# Fitting a two-helix minibinder to a DNA methylase

A surface of short helices and loops, with charged and polar groups among its nonpolar ones, poses a chemical problem. A binder must pull those groups away from water and repay them with close packing and well-placed partners. The target here is a DNA methylase from Microbacteriaceae, possibly a single domain of it.

Target sequence: MASVTHASDLGIDLVEGKPQQLYRWFLASLLFGRPIQQEIAVKTYHALIDHGLTSPKHFAEHSHEGLRAILDEGGYGRFDHQMTDAMHEAMATIDREYGSVSHLVSSAADRAEVQRRLEALTGVGPKVVEIFLRDVPAELLP

Starting binder, 66 residues: SEELRRAVKALREAFIKIIIALEEIVMVLEEEGREEEAKRWMKIYFKANKKANEIMREAEEEVAKQ

Predicted complex (target, then binder):
């Protein structure tokens, strides 16, 4: 049946295309696209949000060890340094090149470009992109 | 020219700042429980975002003709 968490399972409502909701789902998708237990991914997502990581810009306010410690709080202990680096780099790219996840998606010429942009982000492979785009309403995609 | 490319990049950066400011306006209204106002600002946001994307596509095409 359903083996992958959906945005609604985390209280993320994408229907109106709200930029903050798209960011939250992208952040969650980064975690669900990893080979970790679903419970750990959910706990880690909430830990990140609770610590104020509510937009790509906010990642620059956390040191490597600070972000690693938040991942550890959620139970994400294996490869936590690697994930910390990937998140810092991916979010910095989003902030610098697009400003937001919403703008990354909306400013693309077509669906294939959305996929290319996402896959170019550090640590974002086809699985993360599949999870993310599955729940994004078609109306919000070019 | 490199100067033209630099200026067009600055234009893109300016549009990004405008779009993010609009996103922040929506966020503030939602945090204050002003949902109807947030919906009206979402419409402004989508209109501005669409126009910015159109302008930047045209500008980048002009630079690519160099």
């Amino acid at each position: 049946m359903a083996s992958v968490t959906h945005a609604s399972d985390l209280g993320i409502d994408l229907v109106e295309g709200k930029p903050q909701q798209l960011y939250r789902w992208f952040l969650a998708s980064l975690l669900f696209g990893r080979p970790i237990q679903q419970e750990i991914a959910v706990k880690t997502y909430h830990a990140l949000i609770d610590h104020g990581l509510t937009s790509p810009k906010h990642f620059a306010e956390h040191s490597h060890e600070g972000l690693r410690a938040i991942l550890d709080e959620g139970g994400y202990g294996r490869f936590d340094h690697q994930m910390t680096d990937a998140m810092h780099e991916a979010m910095a790219t989003i902030d610098r090149e697009y400003g937001s996840v919403s703008h990354l998606v909306s400013s693309a010429a077509d669906r294939a470009e959305v996929q290319r942009r996402l896959e170019a982000l550090t640590g974002v492979g086809p699985k993360v992109v599949e999870i993310f785009l599955r729940d994004v309403p078609a109306e919000l995609l070019p | 020219s490199e100067e033209l490319r630099r200026a067009v990049k600055a234009l893109r950066e300016a549009f990004i700042k405008i779009i993010i400011a609009l996103e922040e306006i929506v966020m503030v209204l939602e945090e204050e429980g002003r949902e109807e106002e947030a919906k009206r600002w979402m419409k402004i946001y989508f209109k501005a975002n669409k126009k910015a994307n159109e302008i930047m596509r045209e500008a980048e095409e002009e630079v690519a003709k160099q």

All structures are computer models, and every effect on binding is predicted from them rather than measured. The starting binder has no reliable placement on the target and serves as the first running best. Residues belong to the binder unless marked as the target's.

## The two binder helices

Problem: What happens when M27Y in helix 1 is combined with N53H in helix 2?

Solution: Predicted binding is reduced, so the start remains the running best. Both mutations introduce rings, but neither design docks convincingly, leaving no contacts to explain the loss.

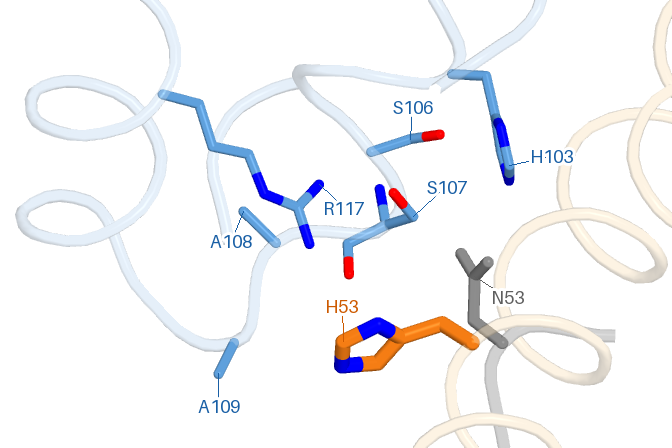
N53H near target His103, Ser106 and Ser107, with the old side chain gray, the new one orange and target residues blue. Here and below, any dashes link polar atoms that lie close in one sampled model; only those that persist from model to model count as bonds in the text.

Problem: How does M27I fare alone?

Solution: It is predicted to be roughly neutral and is not kept. A branched hydrophobic side chain replaces a flexible one, and the binder's position stays uncertain.

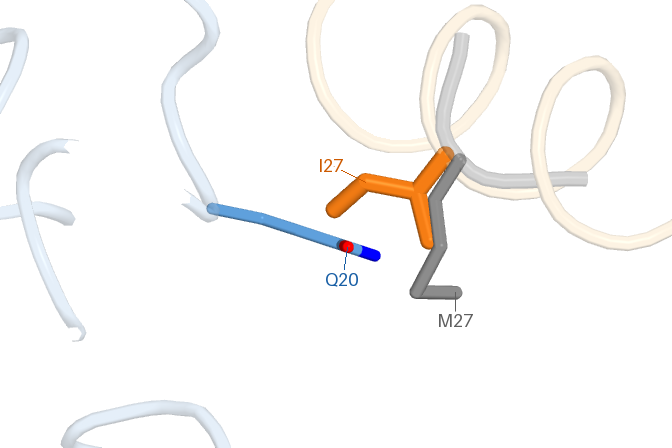
M27I with target Gln20.

Problem: What does I20W do in helix 1?

Solution: It is predicted to diminish binding and is dropped. Tryptophan offers much more nonpolar surface, but without a trustworthy complex the cause is unclear.

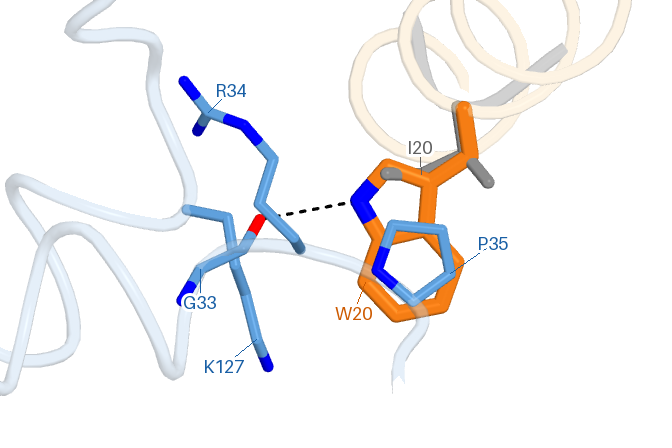
I20W near target Gly33, Arg34, Pro35 and Lys127, with the old binder laid onto the new pose.

Problem: What follows from E30D in helix 1 together with N49H in helix 2?

Solution: Predicted affinity decreases, and the start is retained. One mutation shortens an acid and the other swaps an amide for a ring. The binder still finds no definite site, so neither can be blamed.

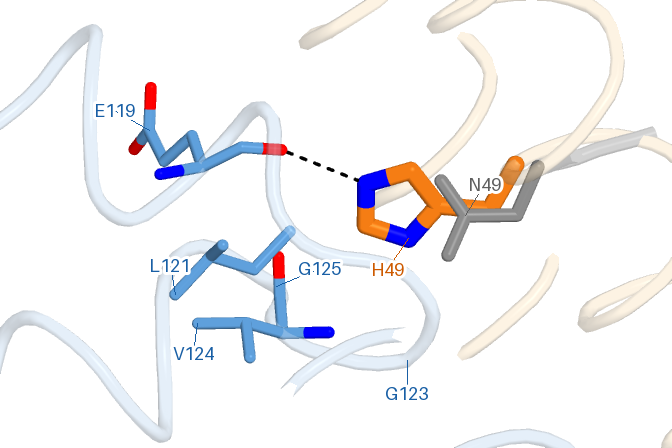
N49H near target Glu119, Leu121 and Val124, with the old binder laid onto the new pose.

## The middle of helix 2

Problem: What is the effect of two arginines, Y45R and K51R?

Solution: The modelled interface improves greatly, and this variant becomes the running best. The binder now docks in a defined way, with Arg45 hydrogen-bonded to target Ser102 and Ser106. Its long side chain ends in several hydrogen-bond donors, which plausibly suits two hydroxyls one helical turn apart. Arg51 makes no consistent target contact, although this paired change cannot divide the credit.

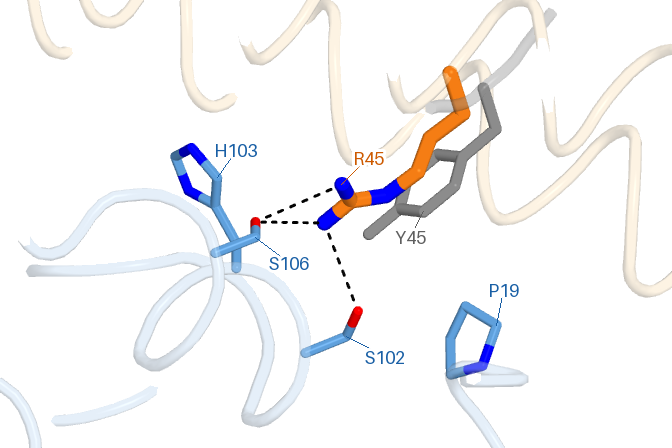
Y45R with target Pro19, Ser102, His103 and Ser106.

Problem: How does the neighboring position respond to F46Y?

Solution: Predicted binding is sharply reduced, and Phe46 stays. Phenylalanine only grazes target Glu16, Gly17 and Ser106, yet with tyrosine the defined docking is lost. The added hydroxyl may be hard to accommodate, but such light contacts do not explain so large an effect.

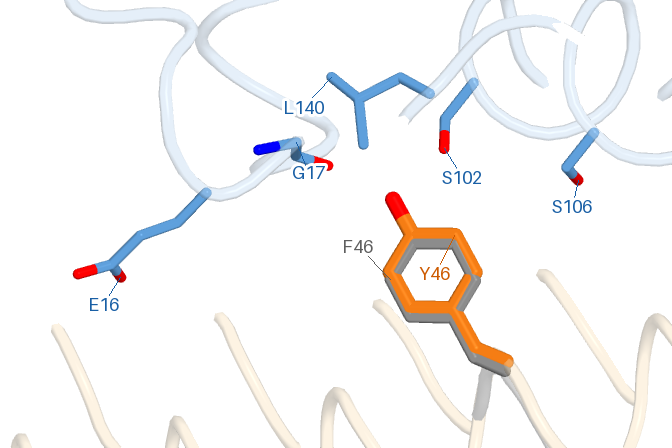
F46Y near target Glu16, Gly17, Ser106 and Leu140, with the variant laid onto the earlier pose.

## Along helix 1

Problem: What does M27I do in the binder carrying both arginines?

Solution: It is predicted to boost binding and joins the running best. Methionine and isoleucine both rest against target Gln20, so no new partner explains the gain. Perhaps the stiffer isoleucine gives up less freedom on binding. Its earlier neutrality suggests that this mutation helps only once the binder has a settled position.

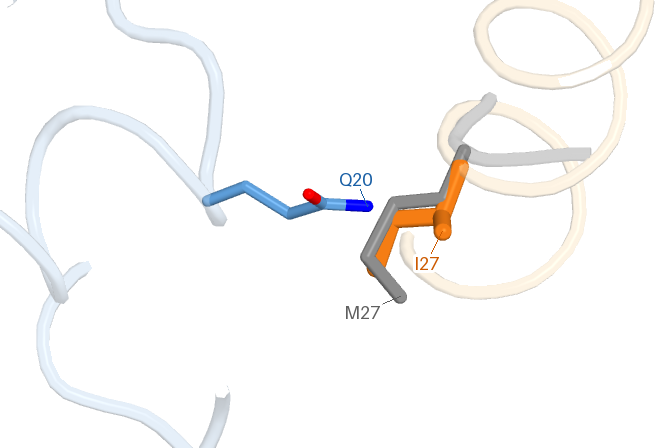
M27I beside target Gln20.

Problem: What comes of exchanging isomers with I20L?

Solution: Predicted affinity decreases, so Ile20 is retained. Isoleucine lies against target Gly99 and Ser100, while leucine keeps only Gly99. Branching next to the backbone seems to fit this loop better than branching one carbon farther out.

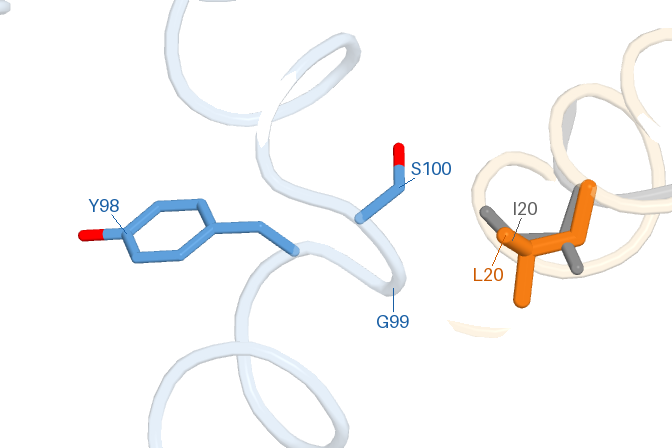
I20L with target Tyr98, Gly99 and Ser100.

Problem: How does the charge reversal E30K fare?

Solution: It is predicted to be strongly deleterious and is discarded. Glu30 lies along target Lys18 and forms a salt bridge with it. The variant docks differently, with Lys30 just brushing target Pro35. Replacing attraction with repulsion probably disfavors the original arrangement.

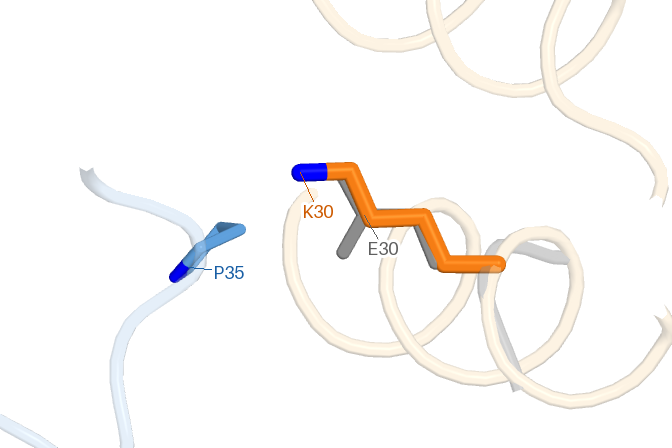
E30K near target Pro35, with the old binder laid onto the new pose.

## Across the face of both helices

Problem: What happens with R45T in helix 2?

Solution: The modelled interface deteriorates badly, and Arg45 stays. Its hydrogen bonds to target Ser102 and Ser106 vanish, and threonine finds no lasting partner. Ile20 also loses contact with target Ser100. Threonine can hydrogen-bond but is probably too short here. Since Arg51 is still present, this variant shows that position 45 matters in its own right.

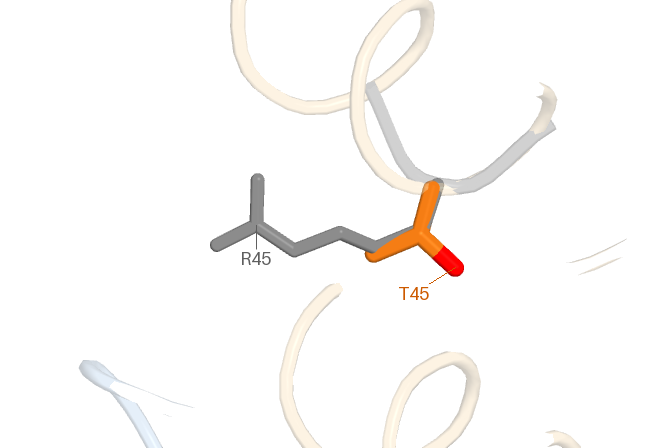
R45T, with the old binder laid onto the new pose and no target residue close enough to draw.

Problem: What does the nonpolar replacement E23I do in helix 1?

Solution: Predicted binding is greatly reduced, and the mutation is rejected. Glu23 both leans on target Pro19 and hydrogen-bonds to target Ser100, whereas the isoleucine variant has no dependable placement. Isoleucine could supply packing, but its side chain cannot accept a hydrogen bond.

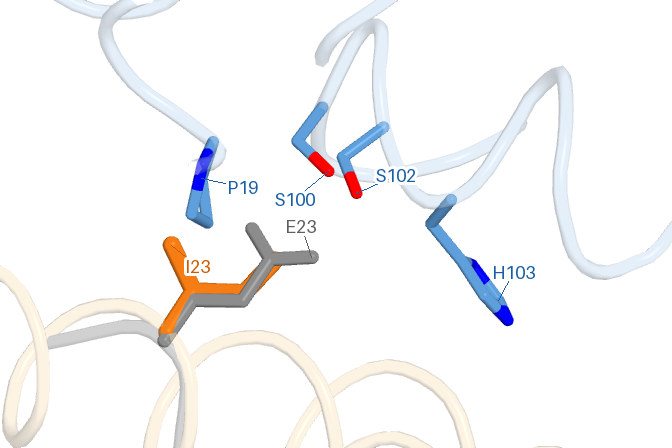
E23I near target Pro19, Ser100, Ser102 and His103, with the variant laid onto the earlier pose.

Problem: What results when I20L is paired with F46I?

Solution: Predicted affinity decreases steeply, and neither is kept. Ile20 had covered target Gly99 and Ser100, and Phe46 had lightly touched target Glu16, Gly17 and Leu140. Now the docking is uncertain. I20L alone cost less, which suggests that F46I adds harm, at least in this combination.

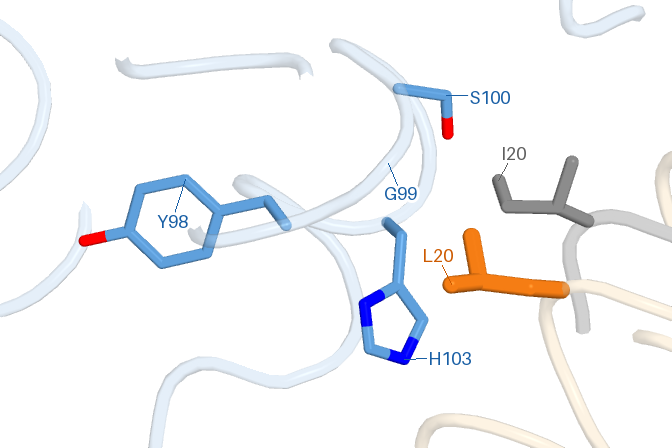
I20L with target Tyr98, Gly99, Ser100 and His103.

Problem: How do E31M in helix 1 and F46L in helix 2 fare together?

Solution: The pair is predicted to diminish binding severely, leaving the running best unchanged. Glu31 had only skimmed target Gln20, and Phe46 was similarly peripheral, yet no clear binding mode survives. The variant removes a charge and an aromatic ring, and the contacts do not reveal which matters.

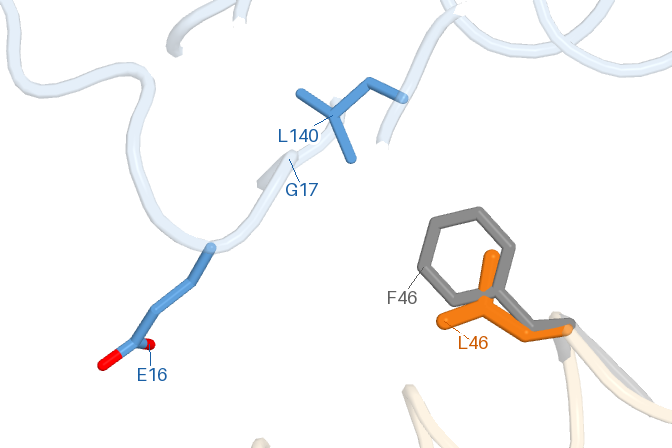
F46L with target Glu16, Gly17 and Leu140.

Problem: What is the effect of a small polar side chain, E23S?

Solution: It is predicted to be highly deleterious, so Glu23 remains. The binder loses its defined position. Serine can hydrogen-bond, but it probably cannot reach target Ser100 or cover target Pro19 as glutamate does.

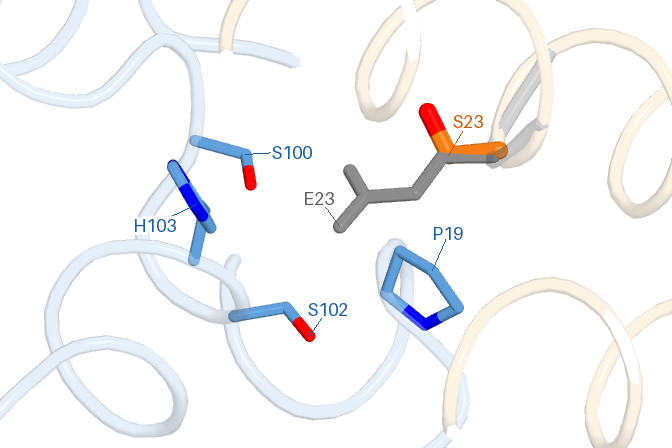
E23S near target Pro19, Ser100, Ser102 and His103, with the variant laid onto the earlier pose.

Problem: What does serine do one turn away, in I20S?

Solution: The modelled interface deteriorates markedly, and Ile20 is kept. Close contact with target Gly99 and Ser100 dwindles to a faint touch on Gly99. Alongside the milder loss with leucine, this suggests that the position needs nonpolar bulk as well as a particular shape.

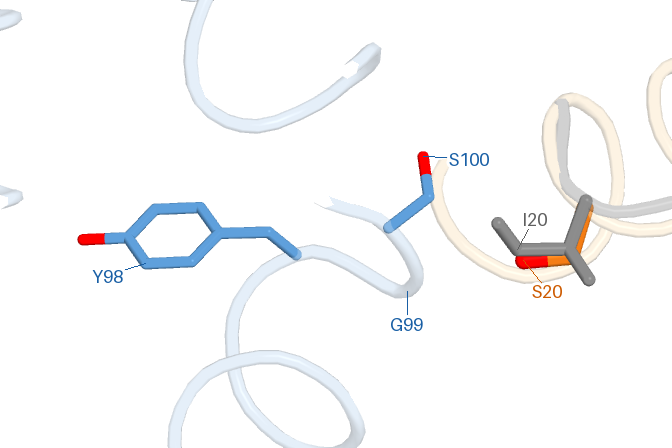
I20S with target Tyr98, Gly99 and Ser100.

Problem: What follows from E31Q in helix 1 with N53S in helix 2?

Solution: Predicted binding is much reduced, and both are dropped. Glu31 had grazed target Gln20, and Asn53 had hydrogen-bonded to the backbone of target Ser106. The variant no longer docks reliably. Serine may be too short for that bond, but the lost charge at position 31 could also contribute.

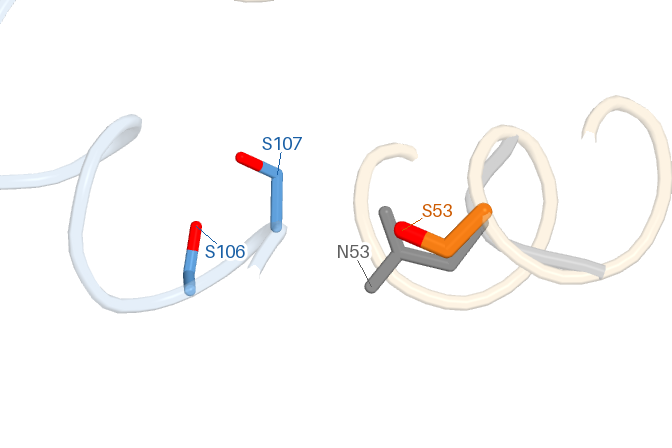
N53S near target Ser106 and Ser107, with the variant laid onto the earlier pose.

Problem: What happens when E23D keeps the charge but removes one methylene?

Solution: Predicted affinity decreases sharply, and the running best stands. Docking again becomes uncertain, so charge alone is insufficient. Together, the three replacements suggest that position 23 needs both length to lie against target Pro19 and a polar tip that reaches target Ser100.

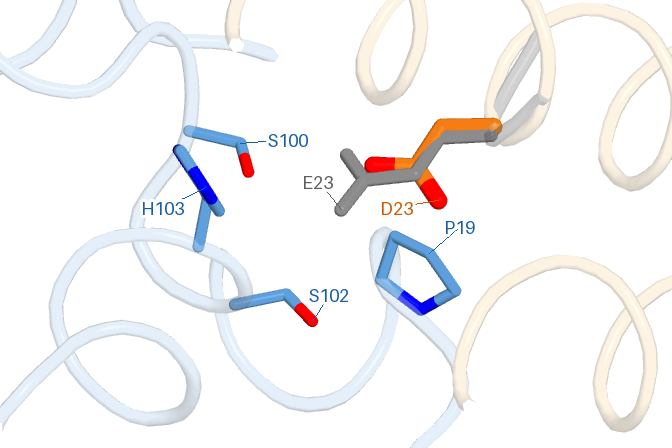
E23D near target Pro19, Ser100, Ser102 and His103, with the variant laid onto the earlier pose.

## The whole interface

The overall best carries M27I, Y45R and K51R. It has a confidently modelled interface and is predicted to bind far better than the start.

Final sequence: SEELRRAVKALREAFIKIIIALEEIVIVLEEEGREEEAKRWMKIRFKANKRANEIMREAEEEVAKQ

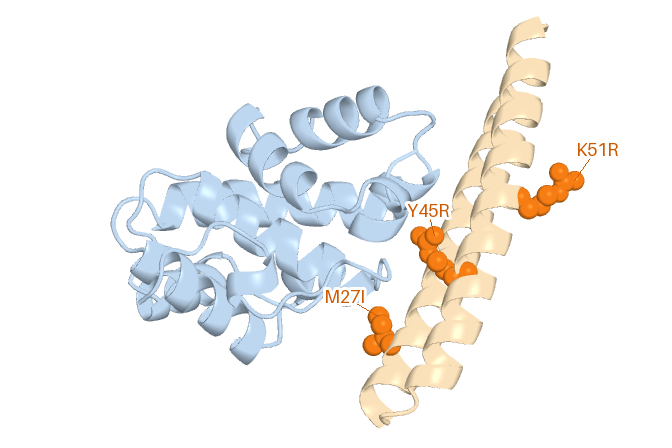
The final complex, with the target pale blue, the binder pale orange and the side chains changed from the start as orange spheres.

The predictions favor long polar side chains facing the target's serines: Arg45 for Ser102 and Ser106, and Glu23 for Ser100. They favor isoleucine at position 20, against target Gly99 and Ser100, and at position 27, against target Gln20. Position 30 is best left acidic, opposite target Lys18.

Other contacts appear in the model but were never tested individually. Ile16, Ile19 and Met42 rest on target Tyr98, His103 and Pro19, respectively. Glu35 forms a second salt bridge with target Lys18. Asn49 hydrogen-bonds to target His103 and Ser106, and Asn53 to the backbone of that serine.

The predictions argue against shortening positions 23 or 45, making 23 nonpolar, reshaping or shrinking 20, and putting a positive charge at 30. They also favor keeping Phe46, since every variant that replaced it fared far worse despite its light contacts.